Side-chain choices for an antibody Fv against a type 1 fimbrial protein

The target is a type 1 fimbrial protein from Enterobacterales.

Target sequence: MQLNKTLLAAMVSLGMVSAAQASSGKIDFEGEVVDSACSVEAGDLLQSINFGALSQSSLNGGGMSAPEDINIILKNCDTTTLKNATITFGGATGHGDTFGVSGVDNVGVLLQHGGTTIKPGESVDRALIPGDNTLSFQAMAMGDADGTLKPVGTGKFSGTADFKIDYN

Starting Fv, with heavy (H:) and light (L:) chains each numbered sequentially: VH: EVQLQQSGAELVRPGASVKLSCTASGFTITGQFMHWVKQRPEQGLEWIGRIYPSKGYTRYAPKFQDKATITADTSSNTAYLQLSSLTSEDTAVYYCTRIGLKDPGSKFYWGQGTTLTVSS VL: DIQMTQTTSSLSASLGDRVTISCRASQDIRRYLNWYQQKPDGTVKLLIYYASNLESGVPSRFSGSGSGTDYSLTISNLEQEDIATYFCQQQYGNYLTFGGGTKLEIK

Every structure and outcome here is a computed prediction, and none comes from an assay.

How do H:S54G, H:L101E and H:D103N affect the predicted favourability of binding? It goes down, so the starting design remains the template. H:S54 only grazes target D97 (unprefixed residues are always the target's), and glycine loses even that. H:E101 keeps leucine's packing on G114, G115 and Q138 and adds a hydrogen bond to the G115 backbone, while H:N103 loses aspartate's bond to H113. That lost bond, or the cost of partly burying a glutamate, may explain the decline.

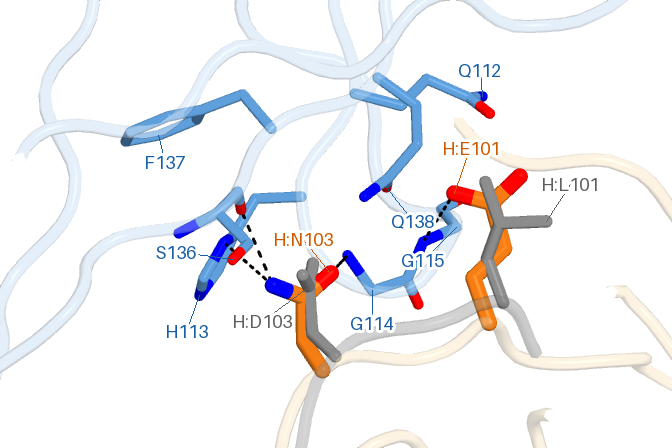
H:D103N and H:L101E near target H113, G114, G115 and Q138, with old side chains gray, new ones orange and target residues blue. Throughout, dashed lines are the polar contacts of just the one model drawn; only those that persist from model to model count as bonds in the text.

True or false: H:G31Q strengthens predicted binding. False; it is essentially unchanged, and the template stays. Glutamine preserves glycine's main-chain hydrogen bonds to T117, adds a bond to that residue's backbone, rests against K119 and bonds to E122. Meanwhile H:L101 slips off G114. Exposed hydrogen bonds often gain little, because they replace bonds to water.

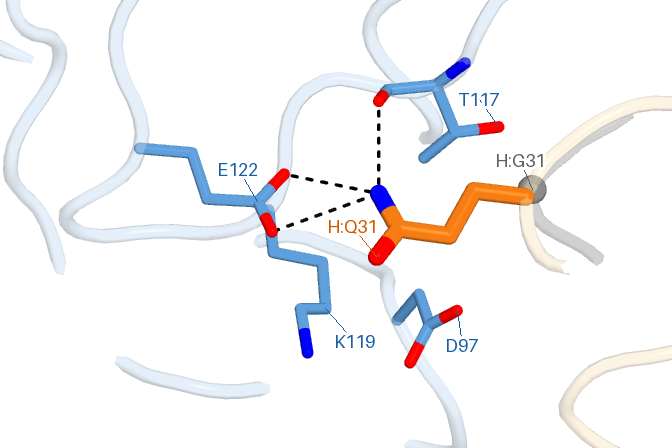
H:G31Q beside target T117, K119 and E122.

Would H:K55Q, H:Y57Q and L:N94D together make the binder worse or better? Better, by prediction, and this variant becomes the template. In CDR-H2, H:Q55 keeps lysine's contact with G96 and adds a hydrogen bond to D97. H:Q57 gives up tyrosine's contacts with G62 and H95 but still touches M142 and A145. In CDR-L3, L:D94 loses the bond to the S58 backbone, keeps the one to M64 and now packs against that methionine. The gain belongs to the three as a group.

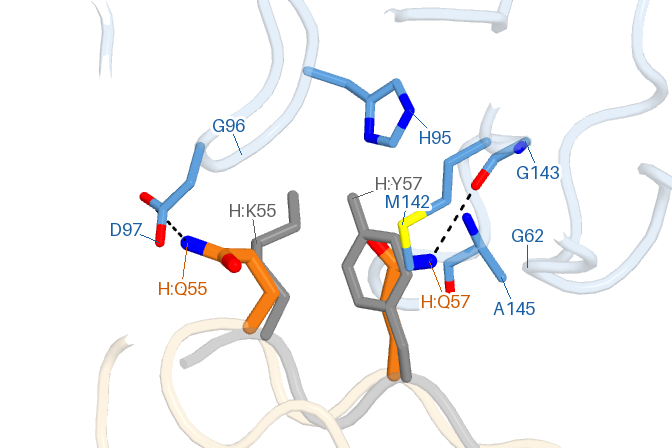
H:Y57Q and H:K55Q near target H95, G96, D97, M142 and A145.

Is the variant with H:R59Y, L:R30L and L:Y32H expected to bind more tightly than the template? No, far more weakly, and it is dropped. In the template, H:R59 donates hydrogen bonds to the S58 and N60 backbone, L:R30 forms a salt bridge with E68, and L:Y32 lies against P67 while bonding to D69. The variant has no reliably modelled complex, so its contacts are unknown, but leucine certainly cannot form a salt bridge.

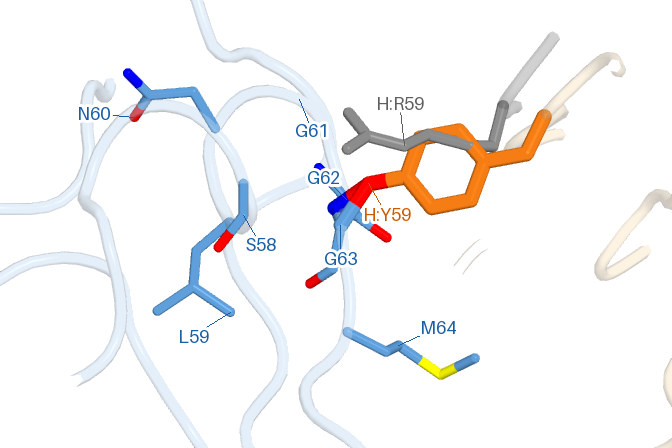
H:R59Y by the target stretch from S58 to M64.

Is combining H:R59Y, H:L101V and L:Y32R an improvement or a regression? A large predicted regression, again with no dependable placement on the target, so the template holds. L:R30 is retained this time, yet that is not enough. The variant replaces the arginine that bonds to S58 and N60, shortens the leucine touching Q138 and removes the ring on P67. Any of these could matter.

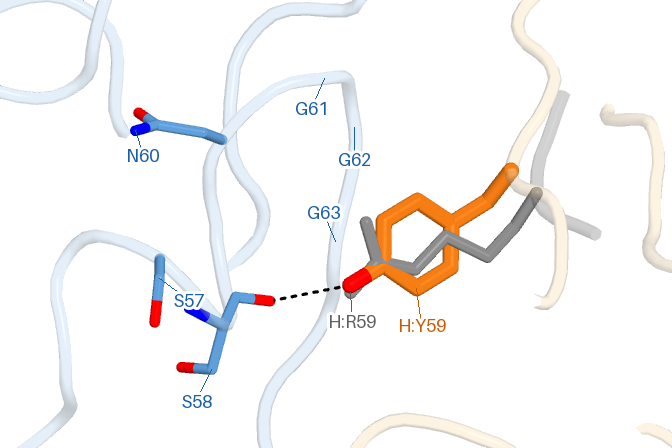
H:R59Y near target S58, N60 and G63.

What does H:Q57S do to the computed favourability of binding? It goes up, and the serine is carried forward. Glutamine touches M142 and A145, whereas serine reaches only A145. Nearby, H:R59 gains a hydrogen bond to the G61 backbone. A small residue here may let its neighbour settle against the target's glycine-rich loop, so a side chain can help while touching less.

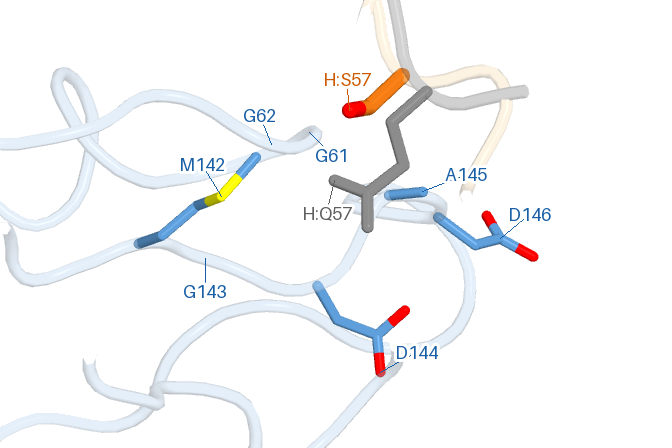
H:Q57S with target G61, M142 and A145.

True or false: H:G31R, H:I99M and H:L101F strengthen binding. True, predicted binding improves, and all three enter the template. H:R31 keeps the main-chain bonds to T117, packs along T117 and K119, and forms a salt bridge with E122, despite the like charge of K119. Where leucine touches only Q138, H:F101 also covers P67 and M140, nonpolar partners suited to a ring, and bonds backbone to backbone with G115. Position H:99 makes no lasting contact before or after. The new contacts at H:31 and H:101 plausibly outweigh the losses, which include the salt bridge from H:K102 to D69.

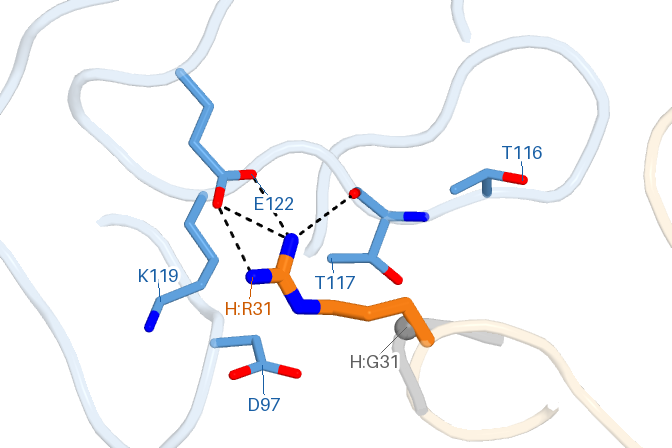
H:G31R beside target T117, K119 and E122.

Would H:F101T, L:R30W and L:Y32H leave the binder worse or better? Much worse in the prediction, and none is kept. No trustworthy complex emerges. Threonine is probably too short to span P67, Q138 and M140, tryptophan has no charge to offer E68, and histidine may not reach D69 as tyrosine's hydroxyl does.

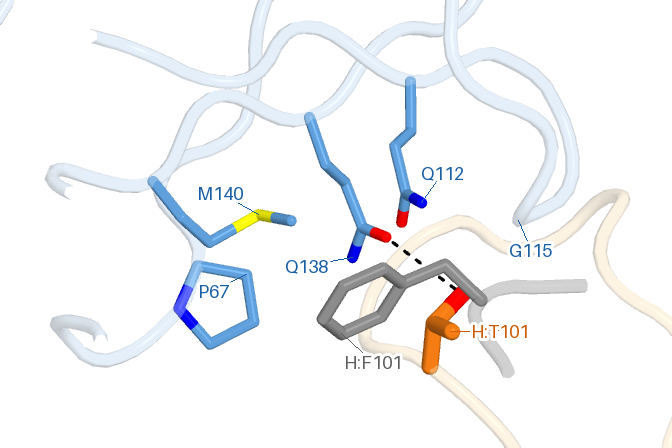
H:F101T among target P67, Q138 and M140.

Does the H:Q55K variant bind more tightly than the template? No; modelled binding is weaker, so glutamine stays. Lysine abandons G96 and the bond to the D97 backbone for salt bridges with D144 and D146. Elsewhere, H:S57 leaves A145, H:D103 loses its bond to H113, and H:R31 loses one to T117. The new charge pairs seem to come at the expense of the wider fit.

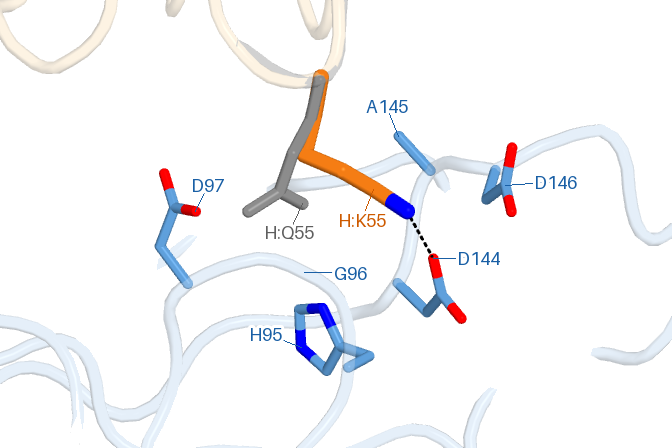
H:Q55K with target G96, D97, D144 and D146.

Do H:R50N, H:S54D and L:Y32W amount to an improvement or a regression? A severe predicted regression, with no credible bound arrangement, and the template is unchanged. H:R50 bonds to the G62 backbone, which the shorter asparagine may not reach. H:S54 bonds to D97, where an aspartate would risk repulsion. Tryptophan keeps a ring at L:32 but lacks the hydroxyl for D69.

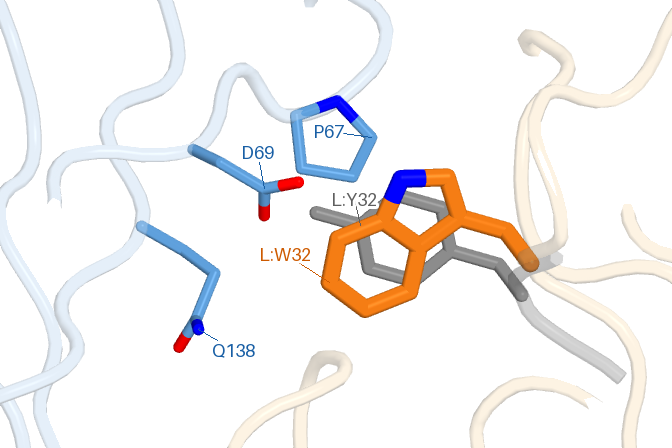
L:Y32W near target P67, D69 and Q138.

How is predicted binding affected by L:Y32R, L:Y50R and L:D94F? It falls sharply, and the variant is set aside. Both tyrosines hydrogen-bond to D69, and L:D94 bonds to the M64 backbone, which a phenylalanine side chain cannot do. Arginines might seem natural partners for D69, but the complex cannot be modelled with confidence. Charge alone evidently does not make up for what is removed.

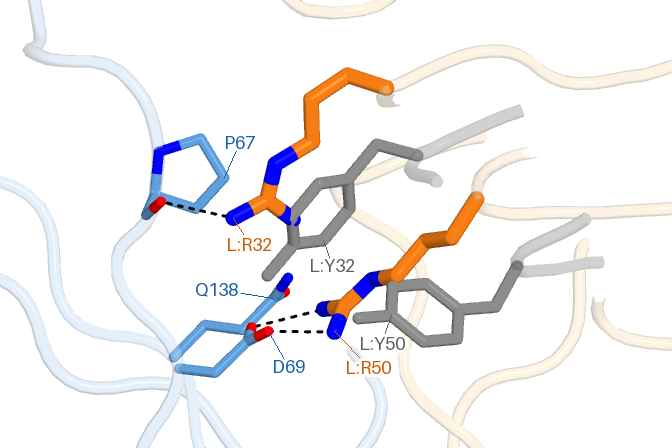
L:Y32R and L:Y50R near target P67, D69 and Q138.

True or false: H:R31G, H:F101L and L:D94N strengthen binding. False; these returns to starting residues are predicted to weaken it greatly, and are not adopted. Glycine holds the T117 main-chain bonds but loses K119 and E122. Leucine touches G115 and Q138 but misses P67 and M140, and L:N94 only brushes M64. H:K102 regains its salt bridge to D69, to no avail. Since H:M99 is still present, it cannot sustain the template's standing alone.

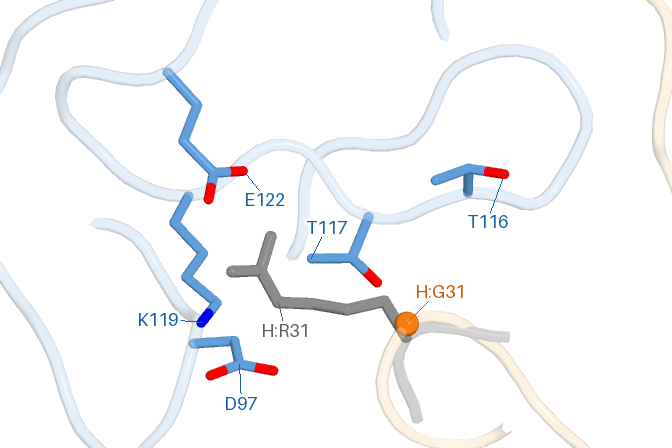
H:R31G beside target T117, K119 and E122.

Would H:Y52F, L:Y32R and L:Y92N make for a worse binder or a better one? Far worse, as computed, so the template stands. Without its hydroxyl, H:F52 loses the hydrogen bonds to D97 and T117 and leans toward L110 and M142, while H:Q55 loses G96 and D97. L:R32 does form a salt bridge with D69 and bonds to the P67 backbone, but neither it nor L:N92 packs on that proline as the two tyrosines do. The lost ring packing and hydroxyl bonds are likely costs.

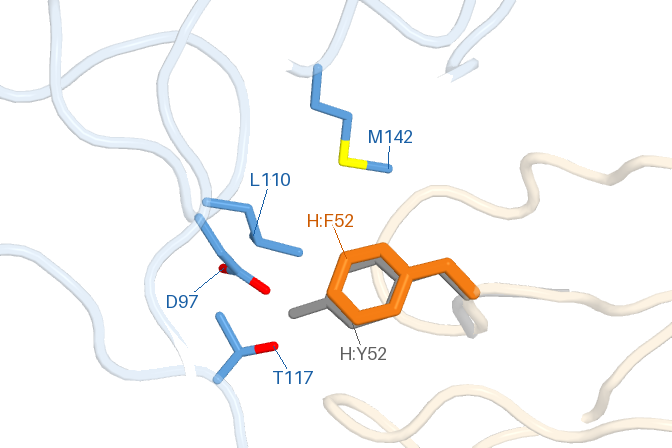
H:Y52F among target D97, L110, T117 and M142.

Is the variant carrying H:R31Y, H:F101V and L:Y92F predicted to bind more tightly? No, much more weakly, and it is discarded. H:Y31 packs on D97 and K119 and bonds to K119, but has no salt bridge to E122. H:V101 retains only Q138. L:F92 meets A66 and P67 just as tyrosine does, so suspicion falls mainly on the heavy-chain substitutions.

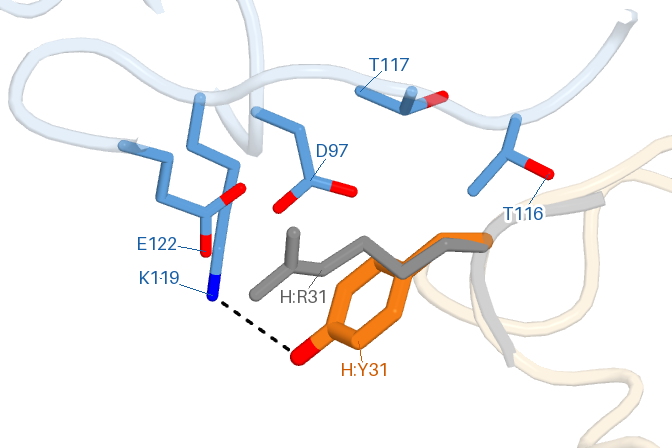
H:R31Y near target D97, T117, K119 and E122.

The best design is therefore the template carrying H:G31R, H:K55Q, H:Y57S, H:I99M, H:L101F and L:N94D. It has a confidently modelled interface and is predicted to bind far better than the start.

Final sequence: VH: EVQLQQSGAELVRPGASVKLSCTASGFTITRQFMHWVKQRPEQGLEWIGRIYPSQGSTRYAPKFQDKATITADTSSNTAYLQLSSLTSEDTAVYYCTRMGFKDPGSKFYWGQGTTLTVSS VL: DIQMTQTTSSLSASLGDRVTISCRASQDIRRYLNWYQQKPDGTVKLLIYYASNLESGVPSRFSGSGSGTDYSLTISNLEQEDIATYFCQQQYGDYLTFGGGTKLEIK

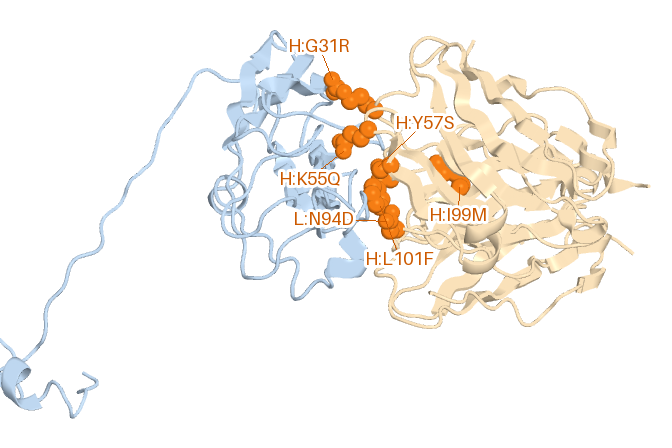
The whole final complex, with the target pale blue, the binder pale orange and side chains that differ from the start as orange spheres.

What, then, does this target want? The predictions favour aromatic rings around P67, supplied by H:F101, L:Y32 and L:Y92, with H:F101 also reaching Q138 and M140. They favour tyrosine hydroxyls at L:32 and L:50 for D69, and at H:52 for D97 and T117. The best design also sets arginines at H:31 and L:30 against E122 and E68, and at H:50 and H:59 against exposed backbone between S58 and G62, with L:D94 on M64 and H:D103 on H113.

The clearest preferences, each tested singly, are glutamine over lysine at H:55 and serine over glutamine at H:57. The rest are inferred from grouped substitutions. They advise against shrinking H:F101, putting an acid at H:54 beside D97, or replacing L:Y32, since every variant that changes this tyrosine is predicted to be far worse. Above all, they discourage giving up close packing and established hydrogen bonds merely to gain a salt bridge.